User: The target is a DUF6918 family protein from Algiphilus.

Target sequence: MTPFRECIEQSPRHDQVIRDCAVLIDSFLSNAGGVRGFALRSAVQTAQRKRPDLLERASRRVLPECLDALDPIYQIWDAEAHQDFAVHLVDIHGDHAQEAILTVIDRRAQASNHRVVQSVYRRMRDSAHRDVARVLPDFGRLLADELALQIQRA

Starting binder: NNDENDKLLVILTGTLDGEEYTLYFYEYKVVLEDEDGNTDTQEFDGIELSKSDAHYHLQFFYFAADDVSVEIIN

Co-folded model of the target and the binder:
């Protein structure tokens, strides 16, 4: 069984998948809502003035971890009749997919040793869950398009 | 209207391609400093930033930057 991460990384369109994911990260940060959304977008915009490639860099690092987290869902799909992967990921396994992606975010947040930071993250997790749910359809579609192209080539 | 009393809340430091960058989170602004000391500032007119906002941004930096560290100002 080919790991999901390997499937995407071996694609001739891998760089395009990375750039599409960077757009989703921007959407995730820009629409976090309320005062937190303004602060976060402002910090990202400030950093991007110095490093315009910042979102693509984040995408190159987070995508492999997300694909690893989604691998169990991918293996189920790959073993079946290859229905639309976006339907499979979002409509059938959406709760599992959202939790898997949140676990990637959780792991990075837990790198901090500060009790205040960890306590604040626990309160923010409900908001992060809603933000992941908001972008998951677009993420599923971009993965489905890539997987459909790979089936055509096989 | 608290620009003169704007408190520093959190400092985030990380490296991008070997270059050090620091984000200073205040109640009403964020400041980015590069390793040469040049700064760029974004203000939140009428908005008060909290430590939770800095933490959410920290998650982004863990993916984008290397050697990310955090200092919480008490």

Reply: Every structure and binding effect here is a computer prediction, not a measurement.

User: The first round is I72->H in the binder. What happens?

Reply: I72, on the fifth strand, rests against target H114. The change is predicted to be harmful. The variant has no reliable placement on the target, so I can only infer that a hydrophobic side chain suits this spot better. The starting sequence remains the working design.

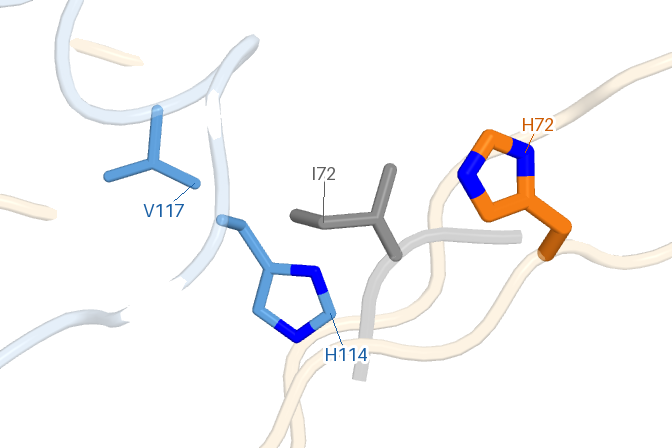
I72->H overlaid on the earlier pose, with the old side chain gray, the new one orange, and target H114 and V117 blue. Here and below, any dashes link polar atoms that lie close in one sampled model; only those that persist from model to model count as bonds in the text.

User: What about Y62->L?

Reply: Y62, on the binder's helix, grazes target R61, R108 and S112. Leucine is predicted to be harmless, with no clear gain. It meets target A109, V117 and Y121 and makes a backbone hydrogen bond to R108, but binder L16 loses its hold on target R51 and R57. Gains and losses may cancel, and the working design keeps tyrosine.

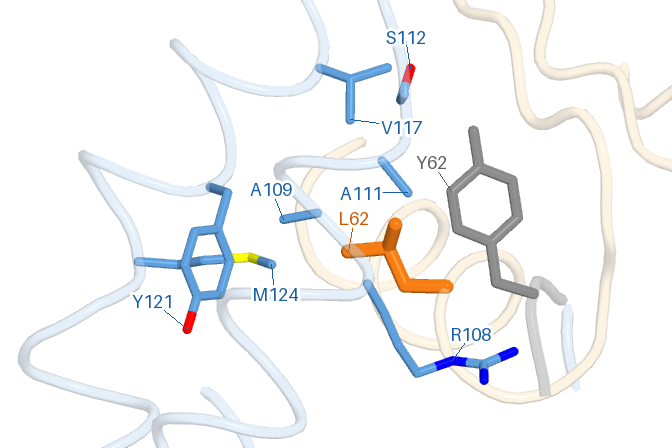
Y62->L with target R108, A109, S112, V117 and Y121.

User: And L23->K?

Reply: L23, on the second strand, only brushes target A43. Lysine there is predicted to be harmful. No dependable pose emerges, though a charge may be hard to accommodate on this largely hydrophobic face of the sheet.

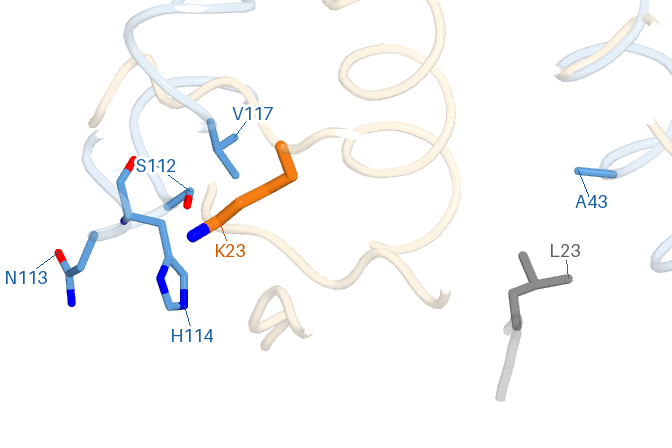
L23->K overlaid on the earlier pose, with target A43, H114 and V117.

User: How does L32->Q fare?

Reply: From the third strand, L32 lies against target T46, A47 and K50. This change is predicted to be harmful, and its contacts are uncertain. A polar amide is probably a poorer match for the methyl groups and lysine stem that leucine covers.

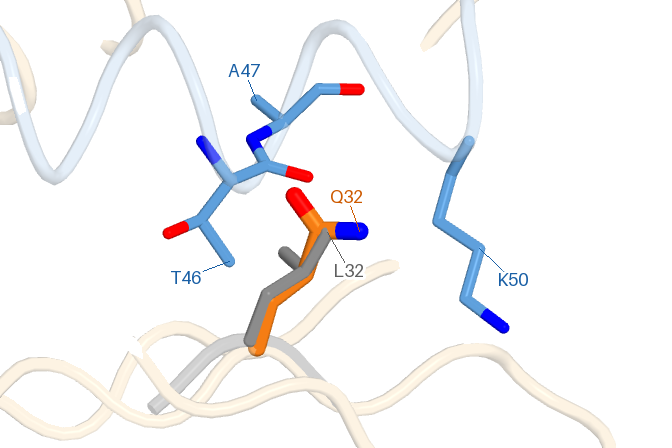
L32->Q superimposed on the earlier pose beside target T46, A47 and K50.

User: What does D66->S do?

Reply: D66, on the fifth strand, forms salt bridges with target R57 and R61. Replacing it is predicted to be harmful. The variant cannot be placed with confidence, but serine lacks the charge to pair with those arginines, a likely cause.

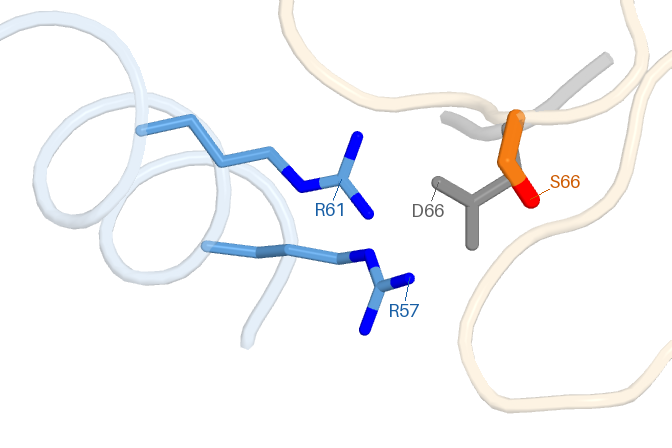
D66->S overlaid on the earlier pose near target R57 and R61.

User: And F63->R?

Reply: F63, on the helix, nestles among target A58, V62, V104 and R108, with a backbone hydrogen bond to R61. Arginine is predicted to be harmful. There is no trustworthy pose, but it would presumably bring positive charge into a hydrophobic patch already flanked by arginines.

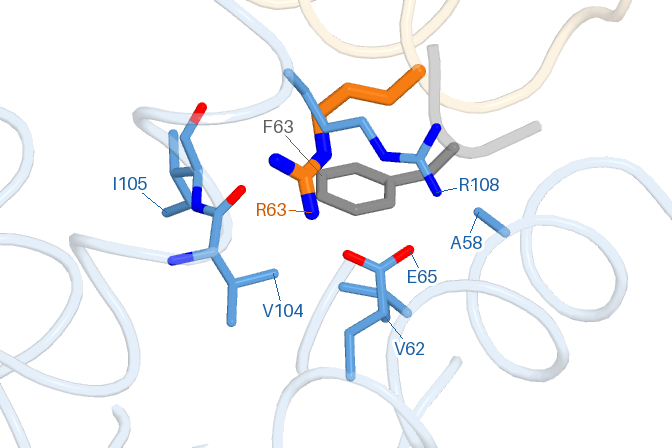
F63->R set on the earlier pose among target A58, V62, V104 and R108.

User: What happens with D53->P?

Reply: D53 sits early in the helix, against target R36. The prediction is that proline is harmful. With the bound arrangement unresolved, the cause is open: it could be the loss of an acid near arginine, or the constraint on the backbone.

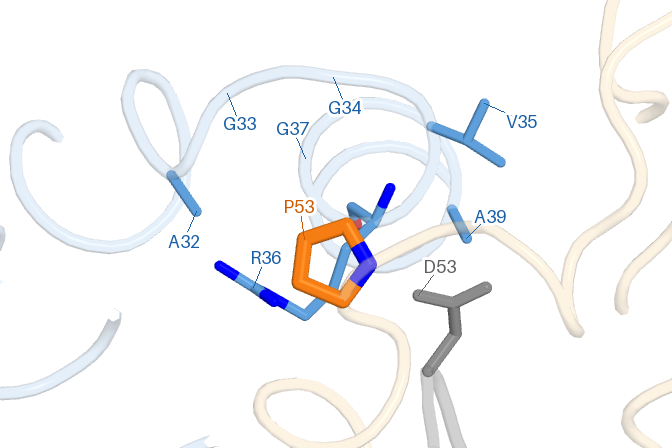
D53->P overlaid on the earlier pose by target V35, R36 and G37.

User: How about H55->L?

Reply: H55, on the helix, touches target V120 and M124. Leucine is predicted to be very helpful, and it enters the working design. L55 keeps only the contact with target V120, while binder E19 gains a salt bridge to target R51 and binder S52 a hydrogen bond to target R123. A nonpolar side chain probably suits this greasy surface better than histidine, and the distant gains may contribute.

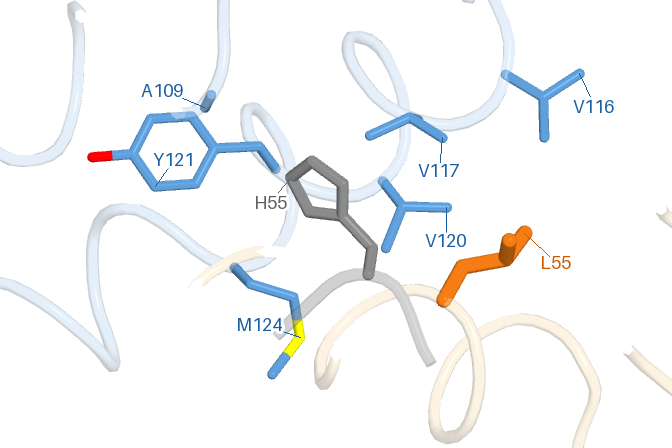
H55->L facing target V117, V120, Y121 and M124.

User: With L55 in place, what does Y62->L do?

Reply: Y62 now touches target S112 and makes a backbone hydrogen bond to R108. This time the change is predicted to be helpful, and it is carried forward. The pose shifts, and L62 keeps that bond while settling among target I105, R108, A109, V117 and Y121. Leucine seems to fit a pocket that tyrosine does not enter. Only position 55 differs from the earlier attempt, so the benefit appears to depend on L55.

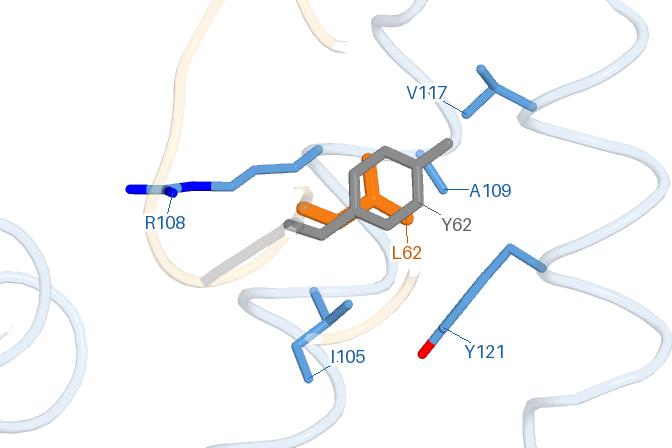
Y62->L, with the old binder laid onto the new pose, among target I105, R108, A109, V117 and Y121.

User: And L58->M?

Reply: L58, on the helix, contacts target V117, V120 and Y121. Methionine is predicted to be harmful. It reaches the same residues, while binder T41 loses a backbone hydrogen bond to target R49. The local contacts do not explain the result; perhaps the more flexible chain costs more to hold still.

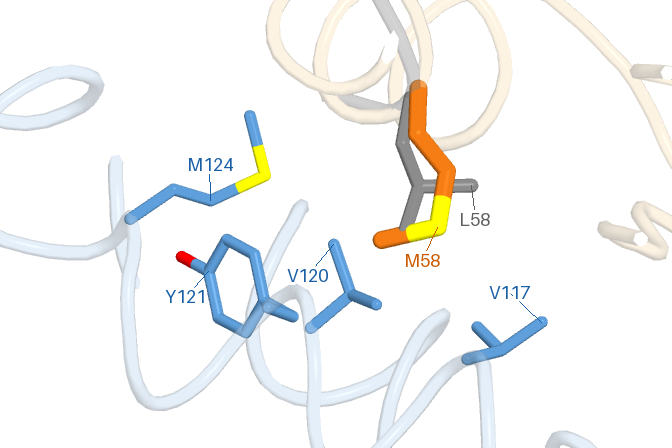
L58->M against target V117, V120 and Y121.

User: What comes of Q42->F?

Reply: On the fourth strand, binder Q42 touches target S42 and hydrogen-bonds to R49. The change is predicted to be harmful. The ring moves onto target T46 and A47, the hydrogen bonds from binder positions 41 and 42 to target R49 disappear, and binder F25 and V30 lose some packing. Its bulk may unsettle how the sheet lies on the target.

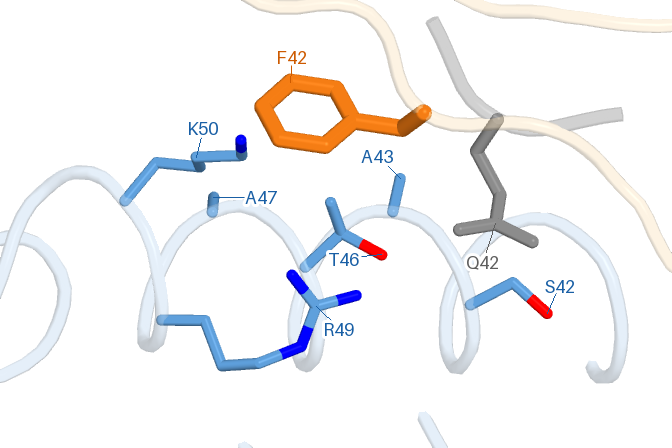
Q42->F beside target S42, T46, A47 and R49.

User: What about I72->T?

Reply: In the working design, I72 just skims target V116 and V120. Threonine is predicted to be harmful. It makes no lasting target contact, and binder L62 slips away from target I105. Since histidine also fares worse, isoleucine may support the binder's own hydrophobic packing.

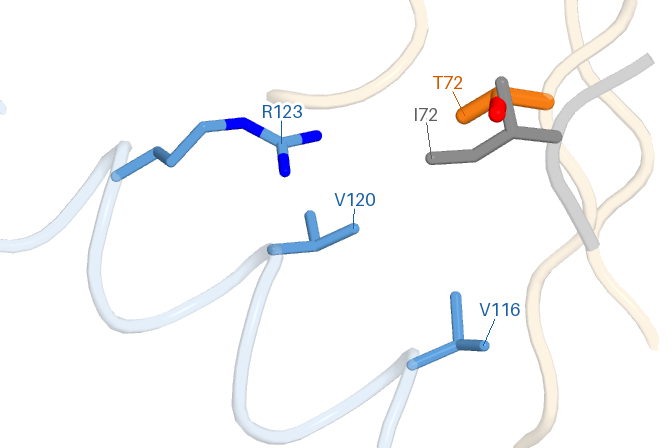
I72->T near target V116, V120 and R123.

User: How does H57->Y turn out?

Reply: Binder H57, on the helix, lies against target A39 and L40 and hydrogen-bonds to the L40 backbone. Tyrosine is predicted to be harmful. It retains those interactions and adds packing on target R36 and a hydrogen bond to its backbone, so the contacts do not account for the loss. The larger ring may be an awkward fit.

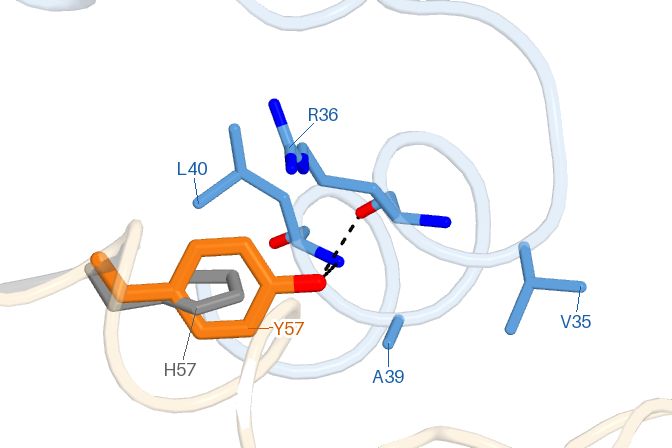
H57->Y with target R36, A39 and L40.

User: And D17->P?

Reply: D17, in a binder loop, forms a salt bridge with target R57. This round's change is predicted to be harmful. P17 has a backbone hydrogen bond to that arginine instead, which probably cannot replace the charge pairing, even with added packing from binder L16 and L23.

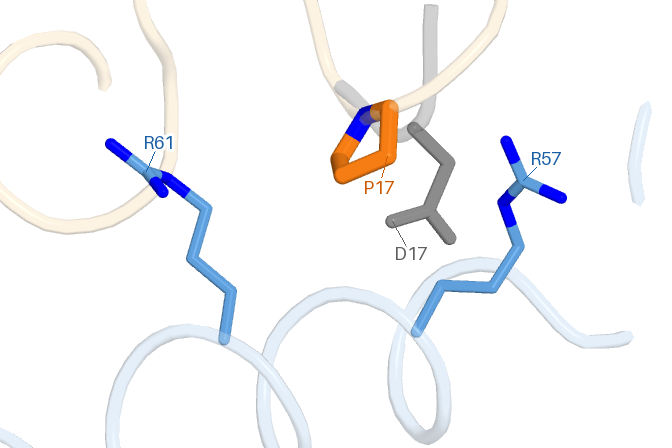
D17->P near target R57 and R61.

User: What does Q59->R do?

Reply: Q59, on the helix, touches target A128 and hydrogen-bonds to D131. Arginine is predicted to be very harmful. It forms a salt bridge with target D131 and lies along M124, S127 and A128. However, binder Y56 loses its hydrogen bond and packing with that aspartate, and binder L58 leaves target Y121. The new pairing seems to displace more valuable interactions.

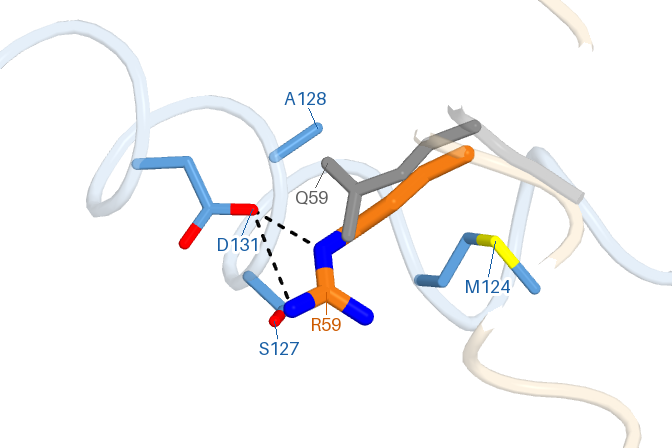
Q59->R alongside target M124, S127, A128 and D131.

User: And Y56->L?

Reply: Y56, also on the helix, rests against target R36 and D131 and hydrogen-bonds to the latter. The swap is predicted to be strongly harmful. Leucine touches target R36 and M124 but cannot make that bond, and binder D53 loses its salt bridge to target R36. Together with the previous round, this suggests that tyrosine's link to target D131 is an important anchor.

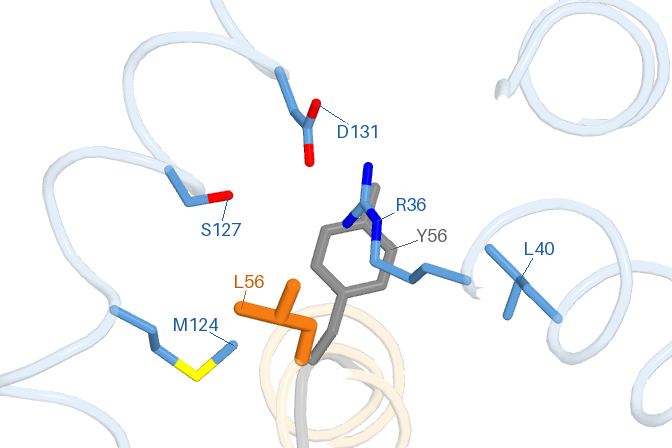
Y56->L among target R36, L40, M124 and D131.

User: How about H57->P?

Reply: Binder H57 still contacts target A39 and L40, with its hydrogen bond to the L40 backbone. Proline is predicted to be helpful and joins the working design. It gives up the bond but fits against target A39, L40 and A43, and binder L23 also reaches that last alanine. Proline often disrupts helices, yet its compact nonpolar ring may suit this close approach better than histidine or tyrosine.

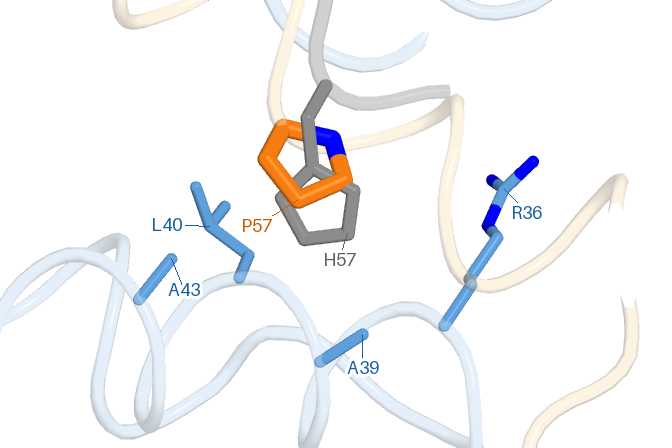
H57->P against target A39, L40 and A43.

User: What happens with G14->F?

Reply: G14, on the first strand, has no consistent contact with the target. Phenylalanine is predicted to be helpful and is kept. It hardly reaches target A47, so direct contact explains little. Elsewhere, binder L62 and F63 gain packing on target I105 and I25 respectively, and binder E19 regains its salt bridge to target R51, though binder D40 loses one to target R49. The ring may fill space within the binder and steady the helix.

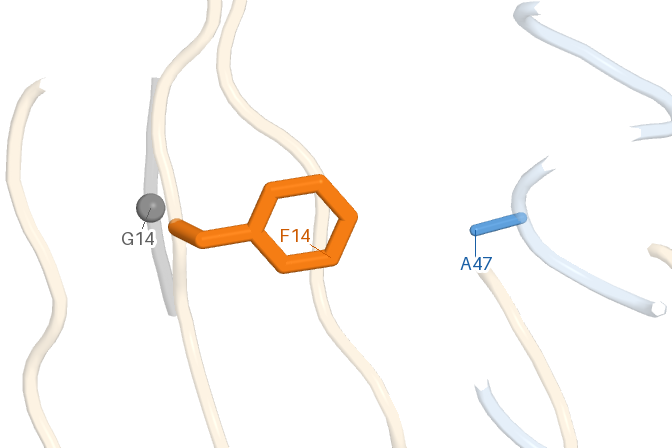
G14->F near target A47.

User: Which design comes out best overall?

Reply: The one carrying G14->F, H55->L, H57->P and Y62->L. It is predicted to bind far better than the start, with a confidently modelled interface.

Its sequence: NNDENDKLLVILTFTLDGEEYTLYFYEYKVVLEDEDGNTDTQEFDGIELSKSDALYPLQFFLFAADDVSVEIIN

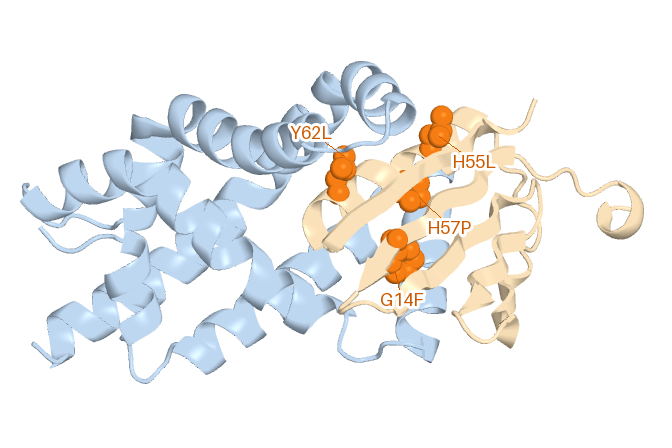
The whole final complex, with the target pale blue, the binder pale orange, and side chains that differ from the start as orange spheres.

User: What does this target want from a binder?

Reply: The predictions favor a helix with well-fitted hydrophobic side chains. Binder L55 and L58 cover the patch at target V117 and V120, and binder L62 occupies the pocket by target I105, A109 and Y121. Binder F60 lies on target L40, V44, L54 and L55, binder F63 on target I25 and V62, and compact binder P57 on target A39, L40 and A43.

Around that core, they favor binder Y56 and Q59 hydrogen-bonding to target D131, and acids at binder 17 and 66 facing target R51, R57 and R61. In the binder's sheet, they prefer hydrophobic residues at 14, 23, 32 and 72, even where target contact is light.

They argue against removing those acids or the tyrosine at binder 56, placing positive charge at 23, 59 or 63, or making 32 or 72 polar. Bulky aromatics at binder 42 or 57, methionine at 58 and proline at 53 also fare worse. Extra contacts alone do not ensure better predicted binding, and a change that makes no difference in one design can help once a neighbor changes.